The binder, an antibody Fv, covers a strand surface and an adjoining arginine-bearing loop on a heavy-metal-associated domain-containing protein from Pseudoflavonifractor. All structures and binding outcomes here are computed from models of the interface, not measured.

Target sequence: MDSQHAYFSIANLNGTRGAAQIMQQLNTTPGVLSVQVSIRRQQVAVQYDASGIQQPQIRQKLSDMGYQSSTALSF

Starting design: VH: EVQLVESGGGLVQPGGSLRLSCAASGFTVSDQIMHWVRQAPGKGLEWVAYINPQGGSTDYADSVKGRFTISADTSKNTAYLQMNSLRAEDTAVYYCARDGPIEGGRFIDFPEYWGQGTLVTVSS VL: DIQMTQSPSSLSASVGDRVTITCRASQDVNIELAWYQQKPGKAPKLLIYSHNKLQSGVPSRFSGSGSGTDFTLTISSLQPEDFATYYCQQDQSDPLTFGQGTKVEIK

Co-folded model of the target and the binder:
């Protein structure tokens, strides 16, 4: 297991409904370990297993939900 | 060292206006969520507004919507609260505050750094 | 909006006592709860964040516990400098909301 973190800025995060959608969809995605959404930051924090999923796939999941995203700060 | 200094409070008549300033040092305002939180004399804390200077998104407590506007001027590293149509119930010490840092793959979404406050008195 | 209800509204205790303050949320806030200390004439000071994490520089006699809707701040051995009002605050959902406060008085 290769645990990593990423932050994504979301241009069109749609309030609490959008946050719940993102959490539901990402938390059920193989390789995603945990998800936190900040509405006021317009950002999503994702902990993931880099051996199971990579940042482009996470961003594709966000795009499939209709969100434009960009990589924010990384650790 | 993170510091926040509020100014602009004072005595104003109902229906009047004031502009509060929150001068920041030790960090760049454009990178941080900024809040205003108020406390009426002898009462508890009430969140008023926040601004995310990246993208300019804001939100307000229902009690101040339509009357107060939060803003930020990154060139002056300062946040503002424009208060219009002031009422007696707006009398309070107004604090500006900043959220905690991002840490360990999580957001610390709690006002951590606070100024010492500026008093606004709206006398009827 | 999530309403935060603290109890008691005030208490008196002696130096050395164990003090417990509770905070109840009207909806599940998971672990998104903070505790603040405010002394007269001063700004609030963050003590505990994410329900049980101690802020840097805060004495270890302070601790937080709970999750979901019921949370507790504990002072294991009350000191004279702990005279203050304490507030809980949730950040699970906007708007940010604070409890009404608990005033701790030293006997």
């Amino acid at each position: 297991m290769d645990s990593q973190h990423a932050y994504f800025s979301i241009a069109n995060l749609n309030g609490t409904r959008g946050a719940a959608q993102i959490m539901q969809q990402l938390n059920t995605t193989p390789g995603v370990l945990s998800v936190q959404v900040s509405i006021r930051r317009q950002q999503v924090a994702v902990q993931y297993d880099a051996s199971g999923i990579q940042q482009p796939q996470i961003r594709q999941k966000l795009s499939d939900m209709g969100y434009q995203s960009s990589t924010a700060l990384s650790f | 060292e993170v510091q926040l200094v509020e100014s602009g409070g004072g005595l104003v008549q109902p229906g009047g206006s004031l502009r509060l300033s929150c001068a920041a040092s030790g960090f760049t305002v454009s990178d941080q969520i900024m809040h205003w939180v108020r406390q009426a004399p002898g009462k508890g804390l009430e969140w008023v507004a926040y601004i995310n200077p990246q993208g300019g998104s804001t939100d307000y407590a229902d009690s101040v919507k339509g009357r107060f506007t939060i803003s930020a001027d990154t060139s002056k590293n300062t946040a503002y609260l424009q208060m219009n149509s002031l009422r007696a119930e707006d009398t309070a010490v107004y604090y500006c505050a900043r959220d905690g840092p991002i840490e360990g793959g999580r957001f610390i979404d709690f006002p951590e750094y606070w100024g010492q406050g500026t008093l606004v008195t709206v006398s009827s | 909006d999530i309403q935060m209800t603290q109890s008691p509204s005030s208490l008196s205790a002696s130096v050395g006592d164990r003090v417990t303050i509770t905070c109840r949320a009207s909806q599940d806030v998971n672990i998104e709860l903070a505790w603040y200390q405010q002394k007269p004439g001063k700004a609030p000071k963050l003590l505990i964040y994410s329900h049980n994490k101690l802020q840097s520089g805060v004495p270890s006699r302070f601790s937080g516990s709970g999750s979901g809707t019921d949370f507790t701040l504990t002072i294991s051995s009350l000191q004279p400098e702990d005279f203050a009002t304490y507030y809980c605050q949730q950040d699970q959902s906007d708007p940010l909301t604070f409890g009404q406060g608990t005033k701790v008085e030293i006997k």

HC and LC denote the binder's heavy and light chains, each numbered sequentially, and residues without either prefix belong to the target. Initially, HC Phe107 lies across Tyr7, Gln36, Ser38, Arg41, Gln43, Val44 and Ala45. HC Asp99 and HC Asp109, also in CDR-H3, pair with the loop arginines, as does LC Asp91. Each mutant is compared with the parent sequence, the best design up to that point.

Predicted binding after HC G104A, F107W and D109G with LC L96I is weaker. The mutant cannot be placed reliably on the target. Glycine cannot reproduce the HC Asp109 salt bridge to Arg41 or its hydrogen bond to Ser38, and tryptophan may crowd the HC Phe107 site.

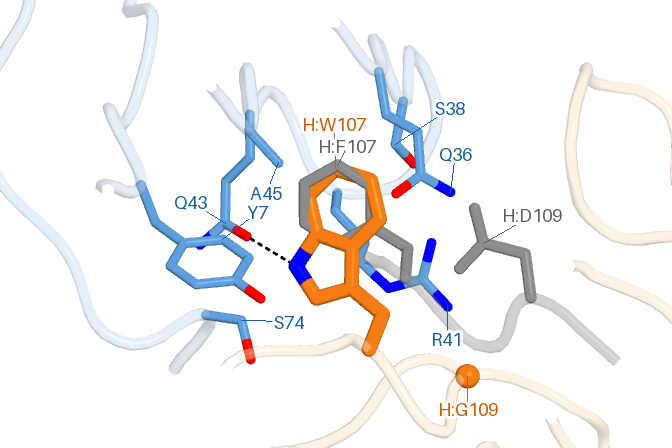
HC F107W and D109G near Tyr7, Ser38 and Arg41, with old side chains gray, new ones orange and target residues blue. Dashes in these pictures mark polar contacts in a single prediction; only those that persist from model to model count as bonds in the text.

HC I33D with H35W amounts to a large predicted loss for binding. Both original CDR-H1 residues rest against Arg40, and HC Ile33 also meets Arg41. The new arrangement is uncertain, but an added acid evidently does not compensate for disturbing this packing.

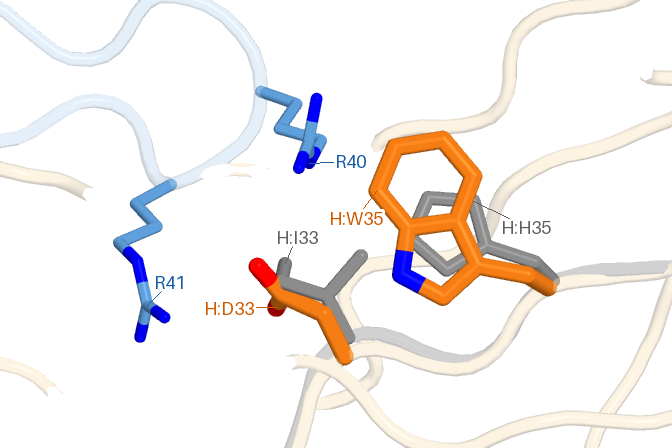
HC I33D and H35W, laid onto the parent pose, beside Arg40 and Arg41.

Per the model, binding after HC T58S and LC N30Y moves neither up nor down appreciably. Neither position, in CDR-H2 and CDR-L1 respectively, touches the target consistently before or after.

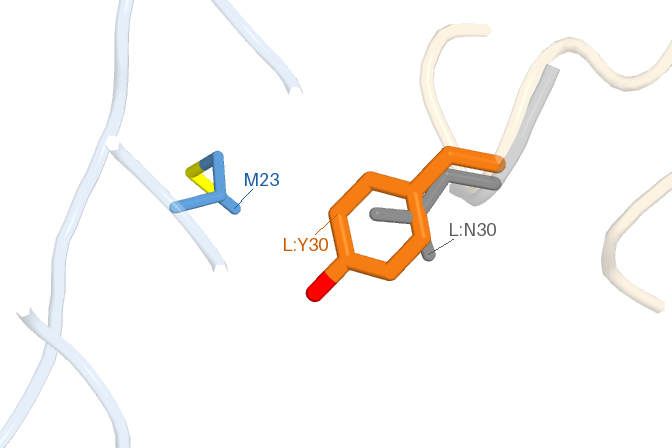
LC N30Y and Met23, with the parent laid onto the new pose.

The modeled interface after HC R106K and LC D94E is about as stable as before. HC Lys106 gives up the arginine's packing against Gln36 but keeps the hydrogen bond to Tyr7, which is made by the binder's backbone. The longer LC Glu94 only grazes Arg40.

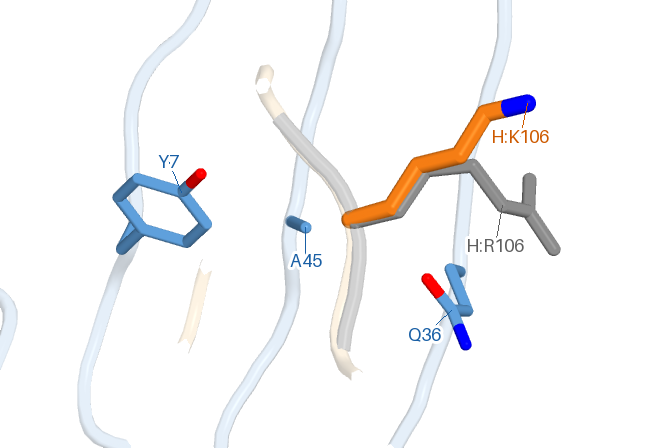
HC R106K near Tyr7, Gln36 and Ala45.

Predicted affinity after HC I33L and G105F stands below that of the parent sequence. No dependable geometry emerges. Leucine changes the shape presented to both arginines, while phenylalanine may restrict the CDR-H3 backbone where HC Gly105 hydrogen-bonds to Tyr7.

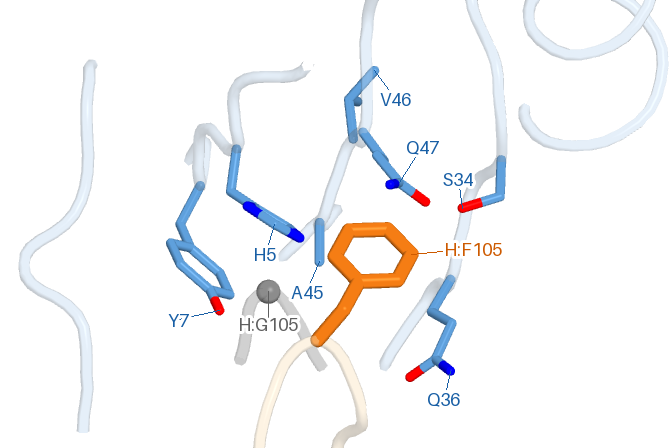
HC G105F near His5, Tyr7 and Gln47.

HC G100N with G105D leaves the modeled hold on the target looser. These glycines bond through their backbones to Arg41 and Tyr7, respectively. The mutant's placement is unresolved, possibly because side chains disfavor the loop conformation behind those bonds.

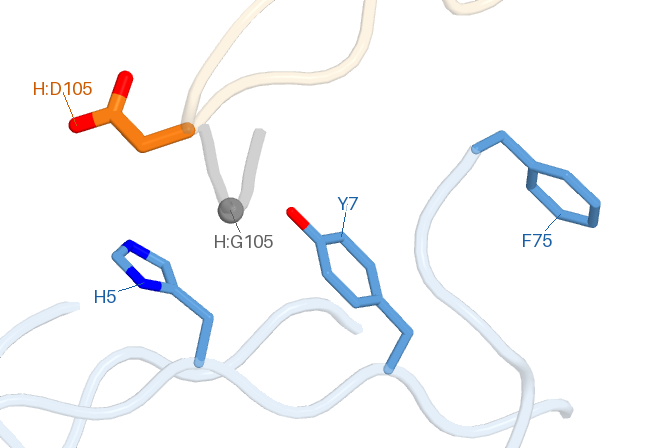
HC G105D near His5, Tyr7 and Phe75.

Computed binding after HC Y50M, G105A, F107Y and F110L is much weaker. Its contacts cannot be assigned reliably. The mutant removes the HC Tyr50 ring from Arg40 and adds a hydroxyl to the extensively packed HC Phe107, either of which could contribute.

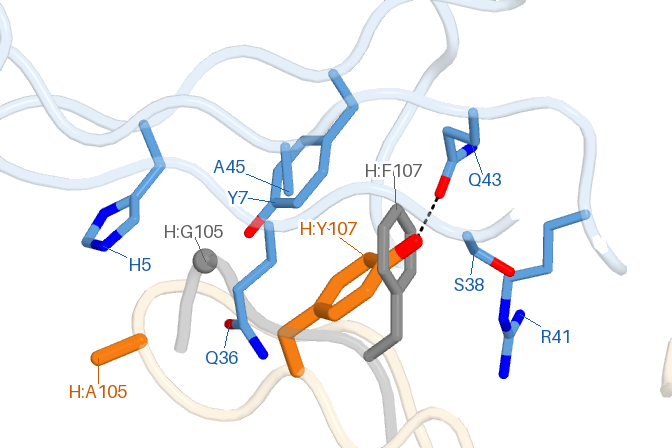
HC F107Y and G105A near Tyr7, Gln36 and Gln43.

HC H35K with Y50N registers as a large loss for predicted binding. Both rings that lie against Arg40 disappear, and no well-defined complex results. Lysine probably also introduces repulsion beside the arginine.

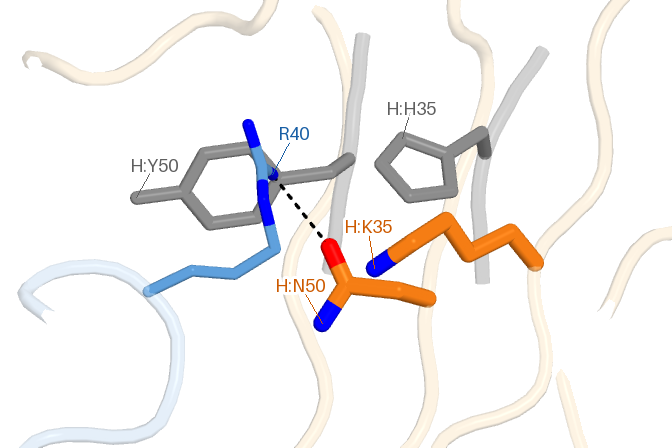
HC H35K and Y50N beside Arg40.

In the model, binding after HC D99W, I102W and F107S with LC L96V moves sharply downward. The binding mode is uncertain. Tryptophan cannot form the HC Asp99 salt bridges to Arg40 and Arg41, serine offers little of the phenylalanine's surface, and the HC Ile102 contact with Tyr7 must accommodate a much larger residue.

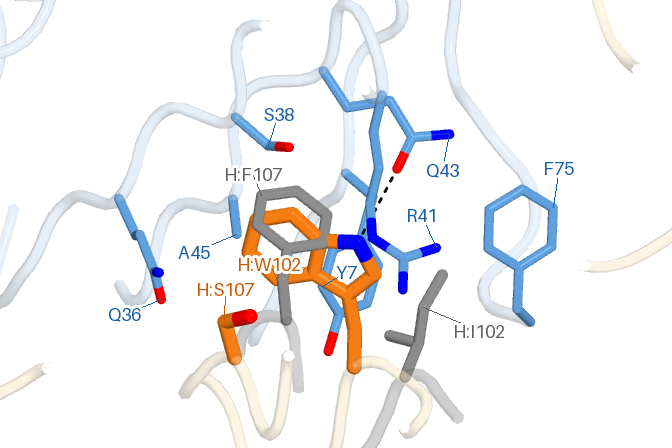
HC F107S and I102W near Tyr7, Ala45 and Phe75.

The interface after HC G55A and R106W is predicted to be far more stable. HC Arg106 meets only Tyr7 and Gln36, whereas HC Trp106 spreads over His5, Ser34, Val35, Gln36, Ala45 and Gln47, although the Tyr7 hydrogen bond is lost. A broad, flat indole plausibly suits this stretch of strands. HC Ala55 in CDR-H2 adds packing against Gln42, so the gain cannot be assigned to one mutation. This mutant becomes the parent sequence.

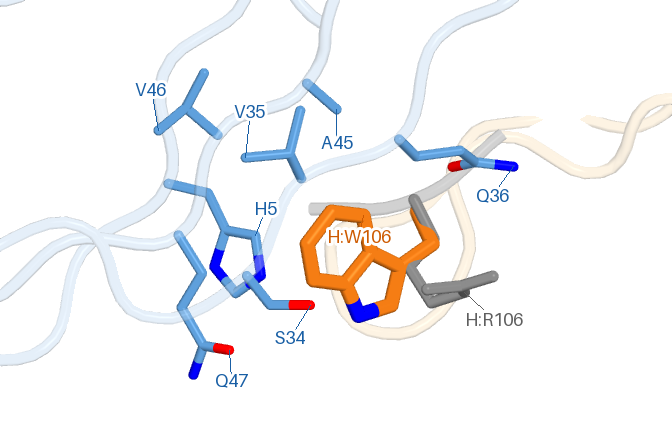
HC R106W with His5, Ser34, Val35, Gln36, Ala45 and Gln47.

Modeled affinity after HC W106D, F107M and F110L with LC L96Y stands far below that of the parent sequence. The mutant has no trustworthy placement. A small acid and a flexible methionine replace the adjacent rings covering the strands, which probably removes much of the packing.

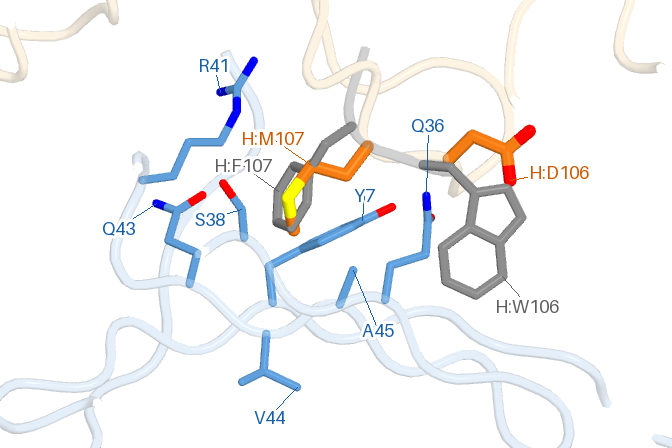
HC F107M and W106D near Tyr7, Gln36 and Ala45.

HC G100M with D109N leaves the predicted hold much looser. Both positions retain their backbone hydrogen bonds, but neutral HC Asn109 loses the Arg41 salt bridge and the Ser38 hydrogen bond. HC Asp31 also separates from Phe75. This suggests that the carboxylate matters, although the methionine may share the cost.

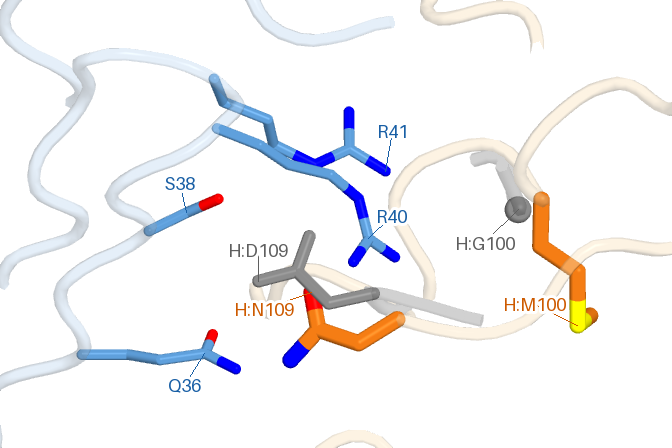
HC D109N and G100M near Ser38, Arg40 and Arg41.

Binding after HC Q32Y and F110V is expected to be weaker. Their light contacts with Phe75 and Arg40, respectively, vanish as the binder shifts. CDR-H3 gains bonds to Arg41 and Gln43, but these apparently fail to offset the loss of HC Asp31 packing against Phe75, HC Ala55 packing against Gln42, and the HC Asn52 bond to the Arg41 backbone.

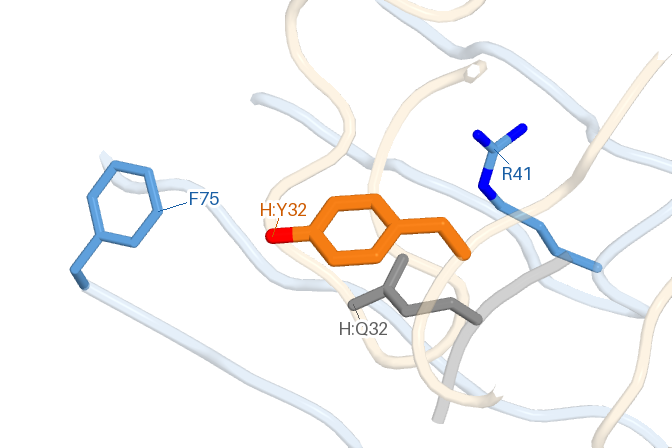
HC Q32Y near Arg41 and Phe75.

HC H35K, G105R, W106L and F107Y together represent a large computed loss for binding. The model settles on no clear arrangement. Likely liabilities include a positive charge beside Arg40, a long side chain replacing HC Gly105, and a leucine too small to cover the tryptophan's site.

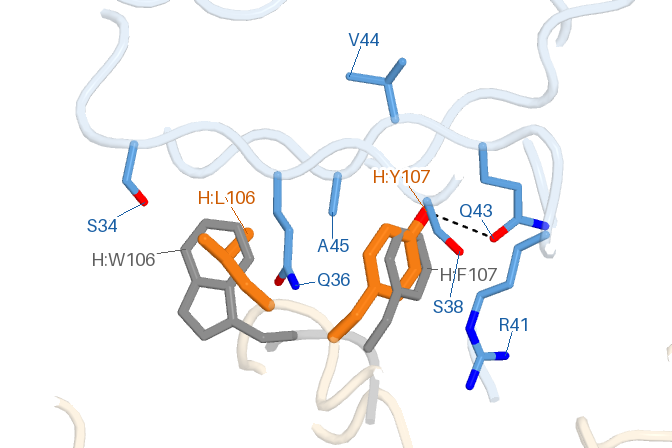
HC F107Y and W106L near Ser34, Gln36 and Ala45.

According to the model, binding after HC W106Y and F110W moves steeply downward. HC Tyr106 merely brushes Tyr7 and Gln36, suggesting that aromatic character alone cannot replace the indole. HC Trp110 remains marginal to Arg40. HC Phe107 picks up Val37, but HC Asp31 loses Phe75 and HC Asn52 loses its bond to Arg41.

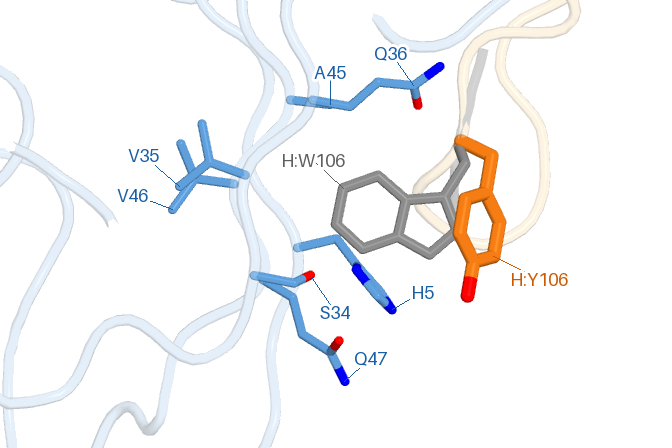
HC W106Y near His5, Ser34, Gln36 and Gln47.

The computed interface after HC D31N, P53T, Q54Y and P101G is more stable. HC Asn31 exchanges packing against Phe75 for light contact with Gln43, Leu73, Ser74 and Phe75. HC Tyr54 just reaches Ser9, HC Gly101 grazes Arg41 instead of Phe75, and HC Thr53 makes no lasting contact. HC Ala55 leaves Gln42. These contacts do not explain the gain, though replacing the prolines may let the loops settle differently. All four mutations enter the parent sequence.

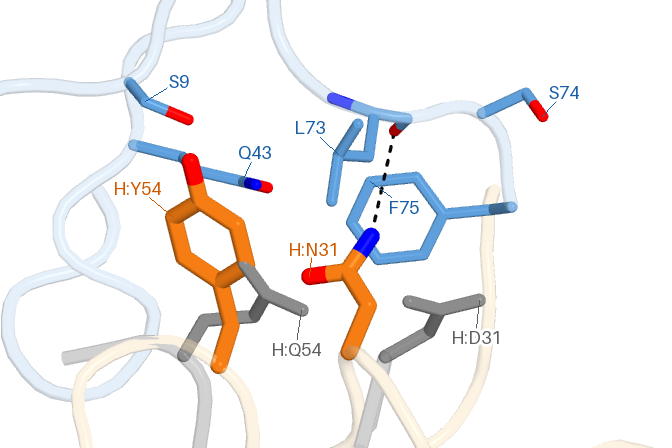
HC D31N and Q54Y near Ser9, Gln43, Leu73, Ser74 and Phe75.

Predicted affinity after HC Y50T and F107W falls below that of the parent sequence. The small HC Thr50 hardly reaches Arg40, although LC Leu96 now packs there. HC Trp107 keeps Gln36, Arg41 and Gln43 but loses Tyr7, Ser38, Val44 and Ala45, suggesting that the larger ring seats poorly. The HC Ile108 backbone bond to Arg41 also disappears.

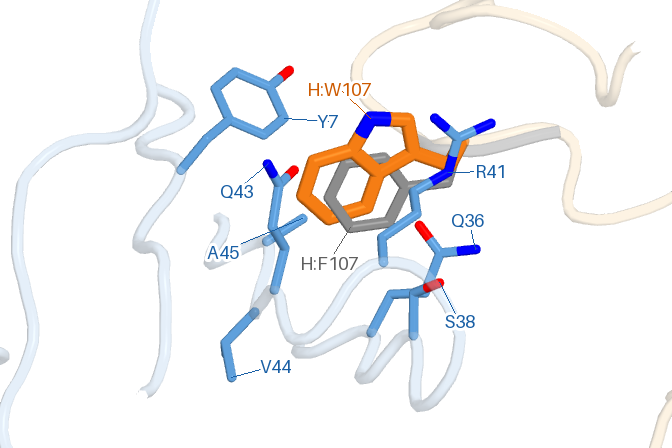
HC F107W with Tyr7, Gln36, Ser38, Arg41 and Ala45.

The best design overall carries HC D31N, P53T, Q54Y, G55A, P101G and R106W, with the LC unchanged. It is predicted to bind far better than the starting design, through a confidently modeled interface.

Final design: VH: EVQLVESGGGLVQPGGSLRLSCAASGFTVSNQIMHWVRQAPGKGLEWVAYINTYAGSTDYADSVKGRFTISADTSKNTAYLQMNSLRAEDTAVYYCARDGGIEGGWFIDFPEYWGQGTLVTVSS VL: DIQMTQSPSSLSASVGDRVTITCRASQDVNIELAWYQQKPGKAPKLLIYSHNKLQSGVPSRFSGSGSGTDFTLTISSLQPEDFATYYCQQDQSDPLTFGQGTKVEIK

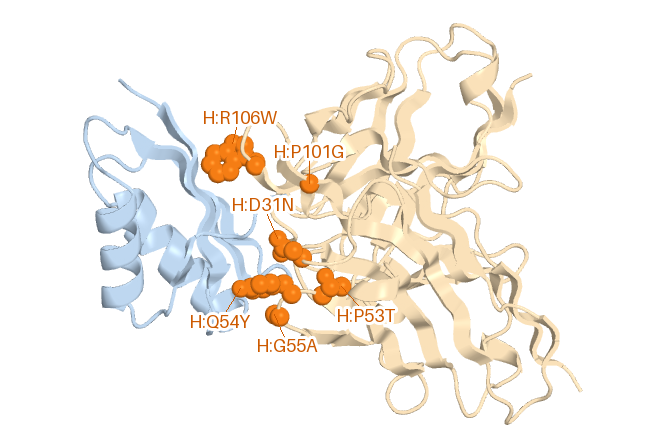
The final complex, with the target pale blue, the binder pale orange and side chains that differ from the start as orange spheres.

The predictions favor a binder that covers the strands with adjacent aromatic rings while surrounding Arg40 and Arg41 with acids and close packing. On the strands, they prefer tryptophan at HC 106 and phenylalanine at HC 107, with HC Ile102 against Tyr7 and Phe75. At the loop, they favor HC Asp99, HC Asp109 and LC Asp91 for salt bridges, HC Ile33, His35 and Tyr50 for packing, and HC Asn52 for hydrogen bonds to the target backbone. Glycine appears best at HC 100 and 105, whose backbones bond to Arg41 and Tyr7.

The changes to avoid are removing those acids, placing positive charge beside Arg40, shrinking HC Trp106 or Tyr50, and replacing HC Phe107 or Phe110, even with another aromatic residue. Because every mutant combines several mutations, these preferences for individual positions remain inferences.